Student: The target is a bacterial cupin domain-containing protein. Its site consists mostly of strands with many hydrophobic side chains, bordered by loops and a helical segment.

The target sequence is: MRETCAHGGRGAIRTARVEQVAEQGAANFIDLTVVPPGTSIGVHTHGPTDEEIYIVISGQGRMSLEDEEFDVGPGDVIVNNRCGTHGLENSGSEEIRLVVVEIEAKPLGHIGNSRSRQEAC

The starting minibinder, 64 residues long, is: PLEVRYIKEGGKPIEIIDYLNKNYPELGSIVYRFLELYRNGKISEEELIEKIRTAFRLIKERRQ

Predicted complex (target, then binder):
């Protein structure tokens, strides 16, 4: 695993890349991420083409997503939409373990994508 | 039951089962089965991660 300060958050978190897709496709990467007590993934805004899916494996945390905050725990799945602003803080005494997937978001348009939304963020 | 949440357009938490079924149908087994099995101690974290990897490989194949 590698340590990093994610998006200006508190302290260092740990990541292990368990899947990386180098070519264009469904997922850019899949990481196992560990957020120790008192640390966070800092609040940040995604670009216009990708979204992140958080799958909480274990631990308890406080999710910031757009202008909402809510608790998350084991089994929760959070989609952080393209252009979305989000962060995750460990409010507990145990580490949070989650899977983070970054994946190209489907256009908001209809089948065939002929009316796909222009990059609005 | 699993708590499933996302934010789309305006930042409000909502149930994302319909979103996932529409946009990531390959995640159905993750959401409806393997997360619950993991939470109930029936499969390991490593097994859950492998199922997640498989689901996203299938998504890549569908989008090719």

Tutor: Every structure and binding effect we discuss is computed, and none is measured. Mutations always refer to the binder, and each variant is compared with the current lead, the best design so far.

Student: What does p.Glu3Asn + p.Phe56Leu do?

Tutor: It is predicted to be neutral, so the starting design stays. Asn3 gains a hydrogen bond to target Asp76. In helix 3, Phe56 lies against target Ala27, Ile30, Val101 and Ile103, whereas the smaller leucine keeps Ile30 and turns toward Val21, Asn28 and Phe29. A gain and a loss may cancel, or neither may matter much.

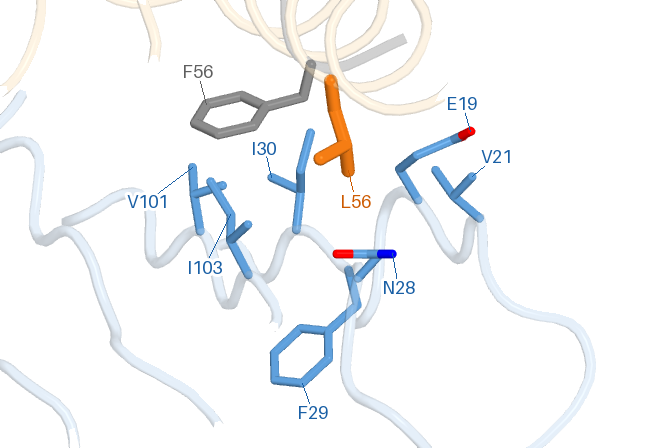
The site of p.Phe56Leu, with the old side chain gray, the new one orange and target residues, including Val21, Phe29 and Ile30, blue. The close-ups each come from a single predicted structure, whose polar contacts are dashed; the text goes by what most predictions agree on, which may be fewer bonds.

Student: And p.Leu20Tyr + p.Leu35Asn + p.Arg53Ala + p.Arg57Lys?

Tutor: That comes out behind in the prediction. Polar Asn35 loses leucine's packing against target Ile55 and Gly75, the arginines' salt bridges to target Glu19 disappear, and the binder shifts. Tyr20 picks up target Val79, apparently without making up the difference.

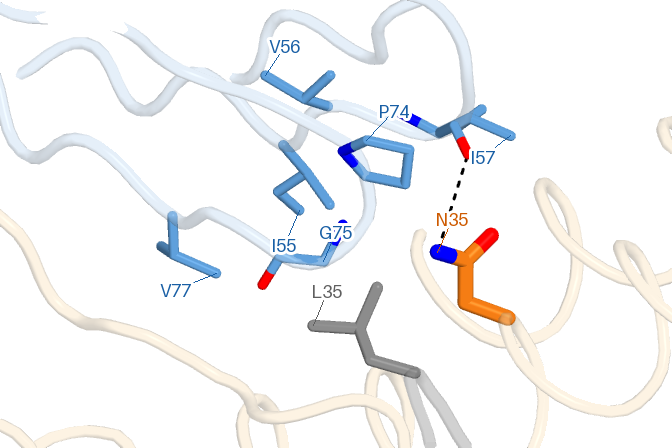
The p.Leu35Asn mutation beside target Ile55, Ile57 and Gly75.

Student: How about p.Leu2Val + p.Ile7Tyr + p.Glu45Gln + p.Lys60Asn?

Tutor: It is predicted to be strongly deleterious, with no reliable placement of the binder. Glu45 forms a salt bridge with target Arg97 that uncharged glutamine cannot reproduce. That may contribute, as may altering Leu2 and Lys60, which touch target Gly75 and Val21.

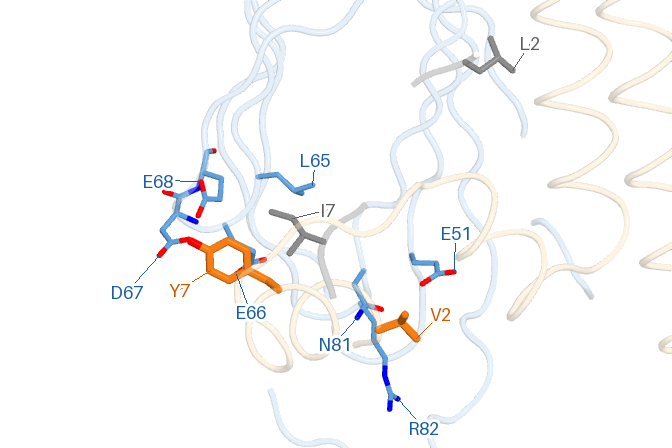
The p.Leu2Val + p.Ile7Tyr mutations overlaid on the earlier pose, with target Leu65, Glu66 and Asn81.

Student: What happens with p.Ile7Lys + p.Tyr19Ser + p.Ile52Tyr + p.Arg63Tyr?

Tutor: It falls far behind in the prediction, and its position is too uncertain to read contacts. Serine probably cannot reach target Glu51 and Val79 as Tyr19 does, and tyrosine may crowd the spot where Ile52 meets target Ile55 and Val99.

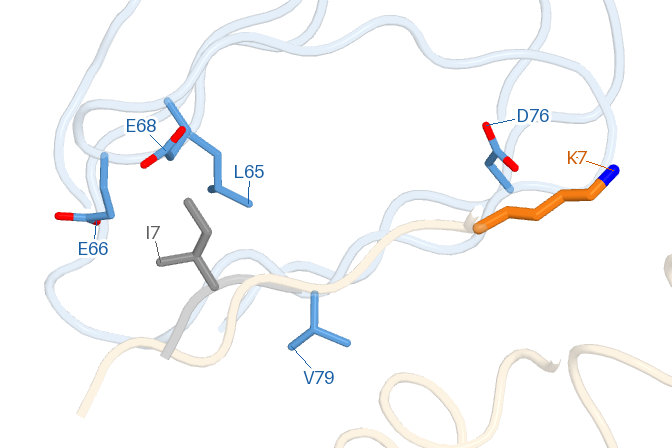
The p.Ile7Lys mutation superimposed on the earlier pose, near target Leu65, Glu66 and Glu68.

Student: And p.Leu2Met + p.Tyr6Phe + p.Tyr24Ser + p.Ile52Arg?

Tutor: This is predicted to be severely deleterious, again without a dependable complex. It removes the Tyr24 side chain, which hydrogen-bonds to target Glu51 and covers Ile53 and Ile103. Arg52 would also bring a charge onto a hydrophobic patch, which is usually costly.

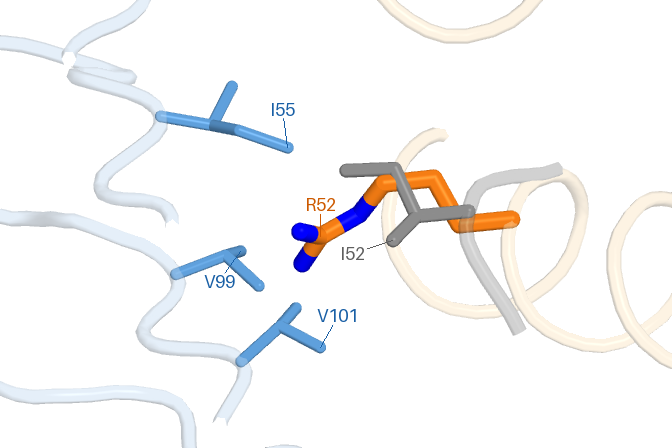
The p.Ile52Arg mutation overlaid on the earlier pose, with target Ile55, Val99 and Val101.

Student: What of p.Leu2Thr + p.Tyr6Leu + p.Ile7Leu + p.Pro13Lys?

Tutor: It comes out about level in the prediction and is not kept. Leu7 gains packing against target Leu65 and Glu66, while Thr2 only grazes target Gly75. Positions 6 and 13 make little or no contact beforehand, which may explain their tolerance.

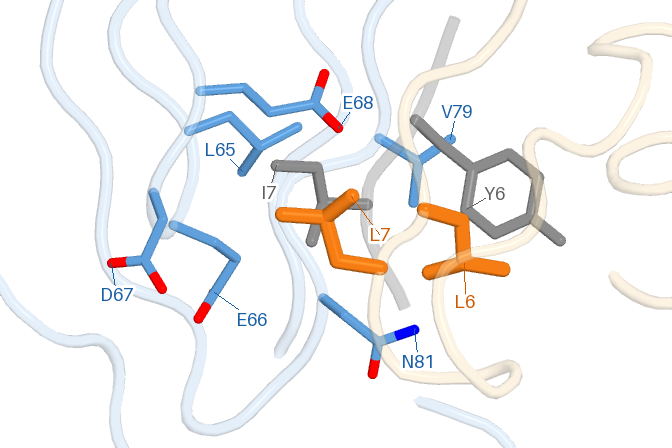
The p.Tyr6Leu + p.Ile7Leu mutations near target Leu65, Glu66 and Val79.

Student: How does p.Tyr19Phe + p.Tyr24Trp fare?

Tutor: The prediction puts it far behind, with no trustworthy binding arrangement. Both tyrosines hydrogen-bond to target Glu51, and both replacements stay aromatic but lack the hydroxyl. I infer that this carboxylate needs well-placed donors, although tryptophan's bulk could also be responsible.

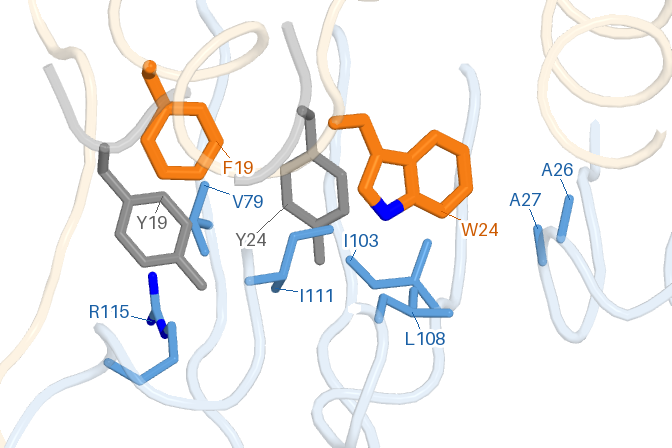
The p.Tyr19Phe + p.Tyr24Trp mutations with target Ala26, Val79 and Ile103.

Student: And p.Glu3Asn + p.Ile16Val + p.Tyr38His + p.Arg53Ala?

Tutor: It is predicted to be beneficial and becomes the current lead. Asn3 makes a backbone hydrogen bond with target Asp76, and a negative charge near that aspartate is gone. Val16 and His38 keep contact with target Val77 and Ile57, respectively. Ala53 gives up target Val18 and Glu19, but binder Leu27 now reaches target Ile53, and Phe56 forms a backbone hydrogen bond with target Ala26. Smaller side chains may let the binder settle better, though no single mutation can take the credit.

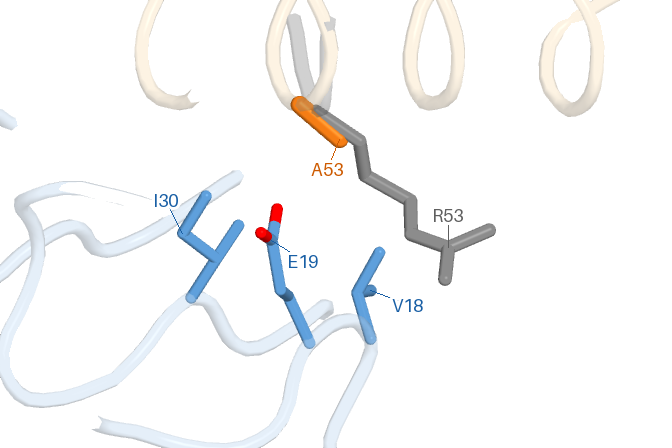
The p.Arg53Ala mutation beside target Val18, Glu19 and Ile30.

Student: From that lead, what does p.Asn3Tyr + p.Leu27Trp do?

Tutor: It lands far behind in the prediction. Tyr3 trades the hydrogen bond for packing against target Phe70 and Asp76, and Trp27 meets target Ile55 instead of Ile53. Binder Tyr24 loses its packing against target Glu51 and Ile53, suggesting that the large indole disturbs its neighbor.

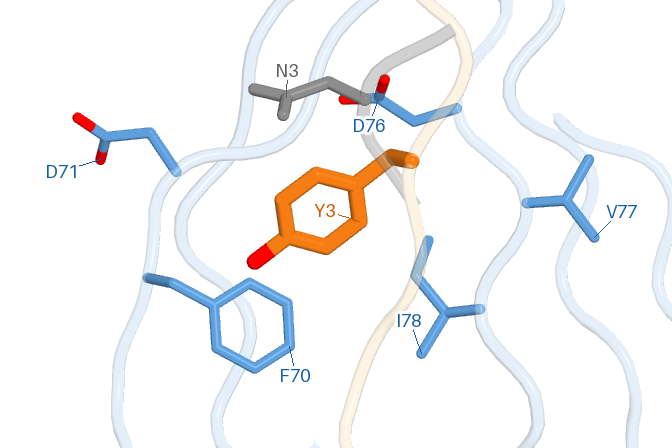
The p.Asn3Tyr mutation near target Phe70 and Asp76.

Student: What about p.Asn3Arg + p.Asn23Gln + p.His38Pro + p.Ile49Glu?

Tutor: That is predicted to be highly deleterious, leaving the binder's placement unresolved. Proline may distort helix 2 where His38 touches target Ile57, and glutamate puts a charge where Ile49 rests on target Val18 and Leu32.

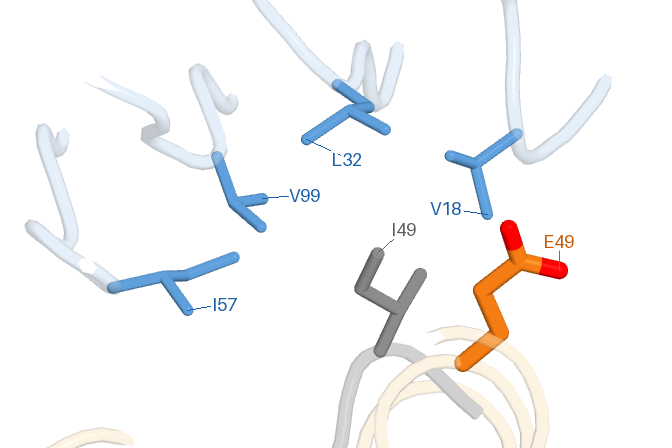
The p.Ile49Glu mutation superimposed on the earlier pose, with target Val18, Leu32 and Val99.

Student: And p.Tyr24Asn + p.Leu35Pro + p.Arg39Asn + p.Ala53Arg?

Tutor: It comes out far behind in the prediction. Short Asn24 loses target Glu51 and Ile53 and only brushes Ile103. Pro35 still touches target Ile55 but may strain its helix. Arg53 restores the salt bridge to target Glu19 without rescuing the variant.

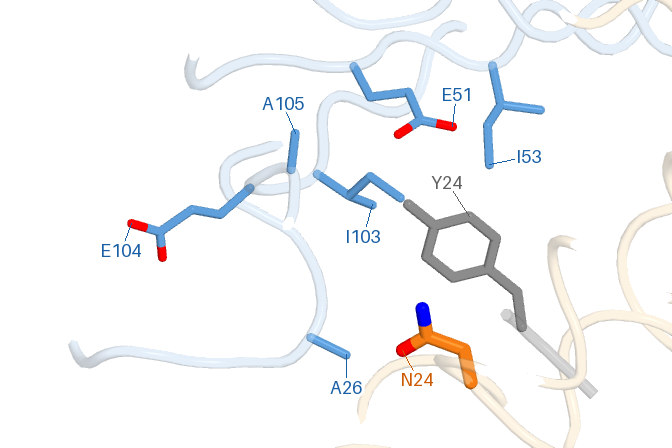
The p.Tyr24Asn mutation with target Glu51, Ile53 and Ile103.

Student: What follows from p.Phe56Glu + p.Lys60Ser?

Tutor: The pair is predicted to be neutral, so the current lead stays. Glu56 loses target Val101 and Ile103, but keeps Ala27 and Ile30 and hydrogen-bonds to the Ala27 backbone. Ser60 loosens contact with target Gly25 and Ala26. This edge of the site may be exposed enough to accept polar groups.

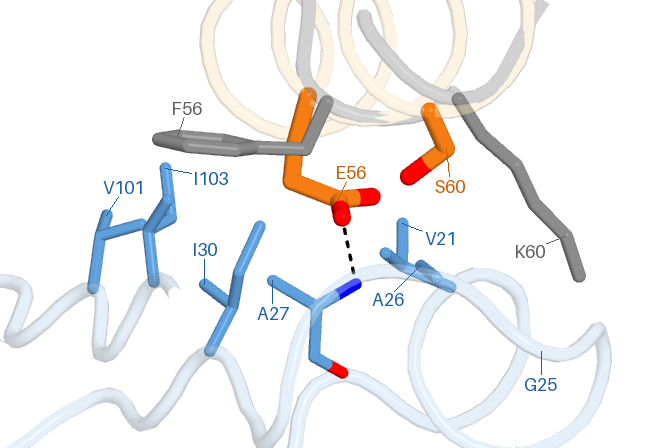
The p.Phe56Glu + p.Lys60Ser mutations beside target Ala26, Ala27 and Ile30.

Student: How about p.Arg5Phe + p.Arg63Leu?

Tutor: It is predicted to be deleterious. Phe5 exchanges packing against target Phe70 for a backbone hydrogen bond with Val79. Leu63 loses arginine's contacts with target Ile103 and Lys106 and its hydrogen bond to the Glu104 backbone, plausibly loosening the end of helix 3.

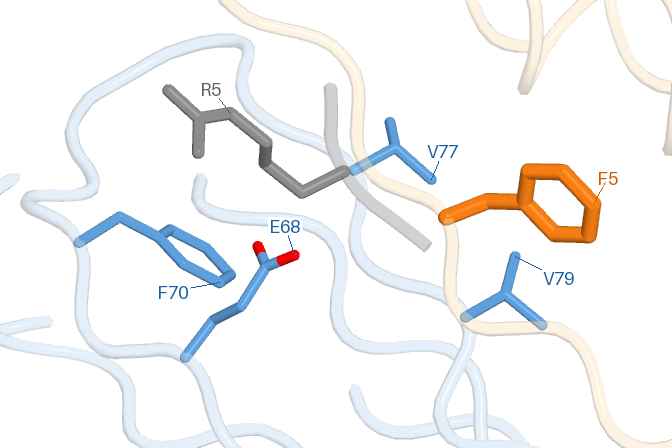
The p.Arg5Phe mutation near target Phe70 and Val79.

Student: And p.Ile7Val + p.Asn40Gln?

Tutor: This comes out ahead in the prediction, and both mutations enter the current lead. Ile7 only skims target Asn81, whereas valine, smaller and also well suited to a strand, sits against target Val79. Position 40 has no lasting contact before or after, so Val7 is the likelier contributor, though it is not tested alone.

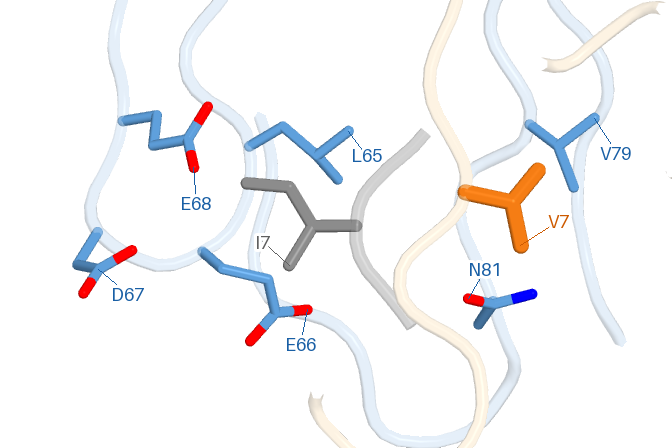
The p.Ile7Val mutation with target Leu65, Val79 and Asn81.

Student: What does p.Leu2Phe + p.Val7Thr + p.Leu20Ile + p.Tyr24His do?

Tutor: It is predicted to be strongly deleterious. Thr7 leaves target Val79 for Leu65 and Asn81, and Phe2 gains target Gly75. His24 keeps the hydrogen bond to target Glu51 but loses tyrosine's packing, including against Ile53 and Ile103, hinting that the bond alone is insufficient.

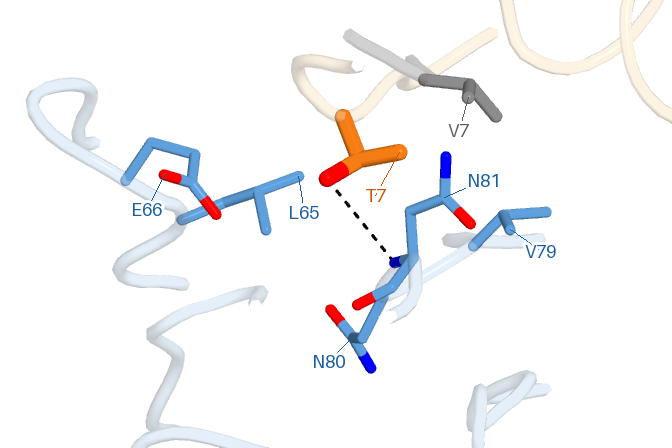
The p.Val7Thr mutation beside target Leu65, Val79 and Asn81.

Student: What about p.Arg39Leu + p.Lys51Glu?

Tutor: It falls behind in the prediction. Leu39 gains packing against target Pro74, and binder position 51 stays off the interface, so the contacts do not explain the result.

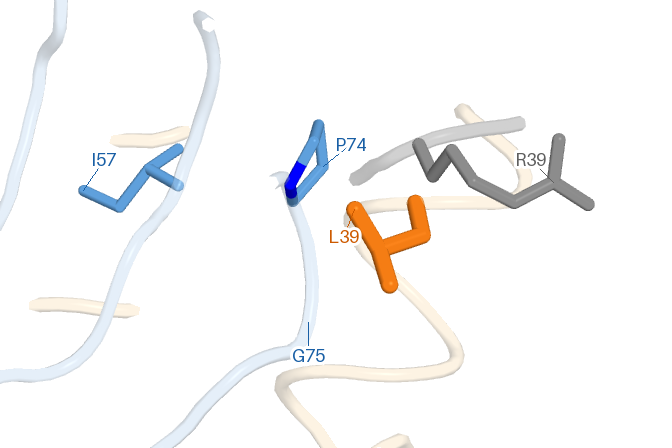
The p.Arg39Leu mutation near target Ile57, Pro74 and Gly75.

Student: And p.Tyr24Leu + p.Glu45Tyr?

Tutor: The prediction places it far behind, with no credible docking position. Leucine cannot supply Tyr24's hydrogen bond to target Glu51, nor tyrosine Glu45's salt bridge to target Arg97. Either loss could matter, as such polar pairs help orient a hydrophobic interface.

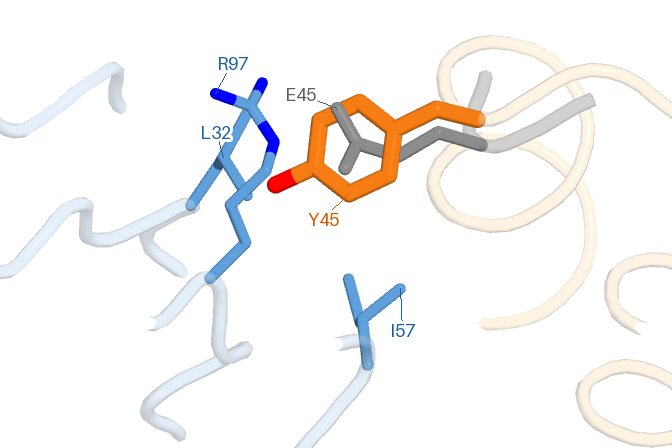
The p.Glu45Tyr mutation overlaid on the earlier pose, with target Leu32, Ile57 and Arg97.

Student: Which design is best overall?

Tutor: The one carrying p.Glu3Asn + p.Ile7Val + p.Ile16Val + p.Tyr38His + p.Asn40Gln + p.Arg53Ala. It comes out ahead of the start in the prediction, with a confidently modelled interface.

Its sequence is: PLNVRYVKEGGKPIEVIDYLNKNYPELGSIVYRFLELHRQGKISEEELIEKIATAFRLIKERRQ

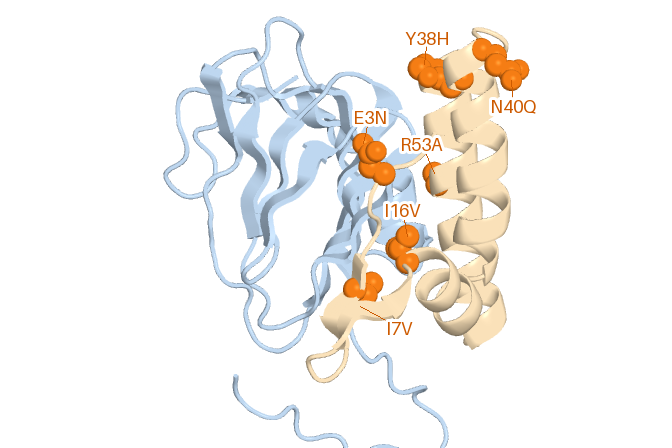
The final complex, with the target pale blue, the binder pale orange and side chains that differ from the start as orange spheres.

Student: So what does this target want from a binder?

Tutor: The predictions favor aliphatic side chains across the target's strands: binder Val7 and Val16 on target Val79 and Val77, and binder Leu27, Val31, Leu35, Leu48, Ile49 and Ile52 over target Leu32, Ile53, Ile55, Ile57 and Val99. They also favor keeping the polar anchors, Tyr19 and Tyr24 for target Glu51 and Glu45 for target Arg97. Tyr24, offering both a hydroxyl and a ring, has the strongest case: every variant replacing it falls far behind, although each carries other mutations too.

At the edges, the predictions tolerate alanine at binder position 53 and leucine or glutamate at 56 in some combinations. They disfavor variants that remove the anchors, put proline into helix 2, or bring charge or extra bulk into the hydrophobic center at positions 27, 49 and 52.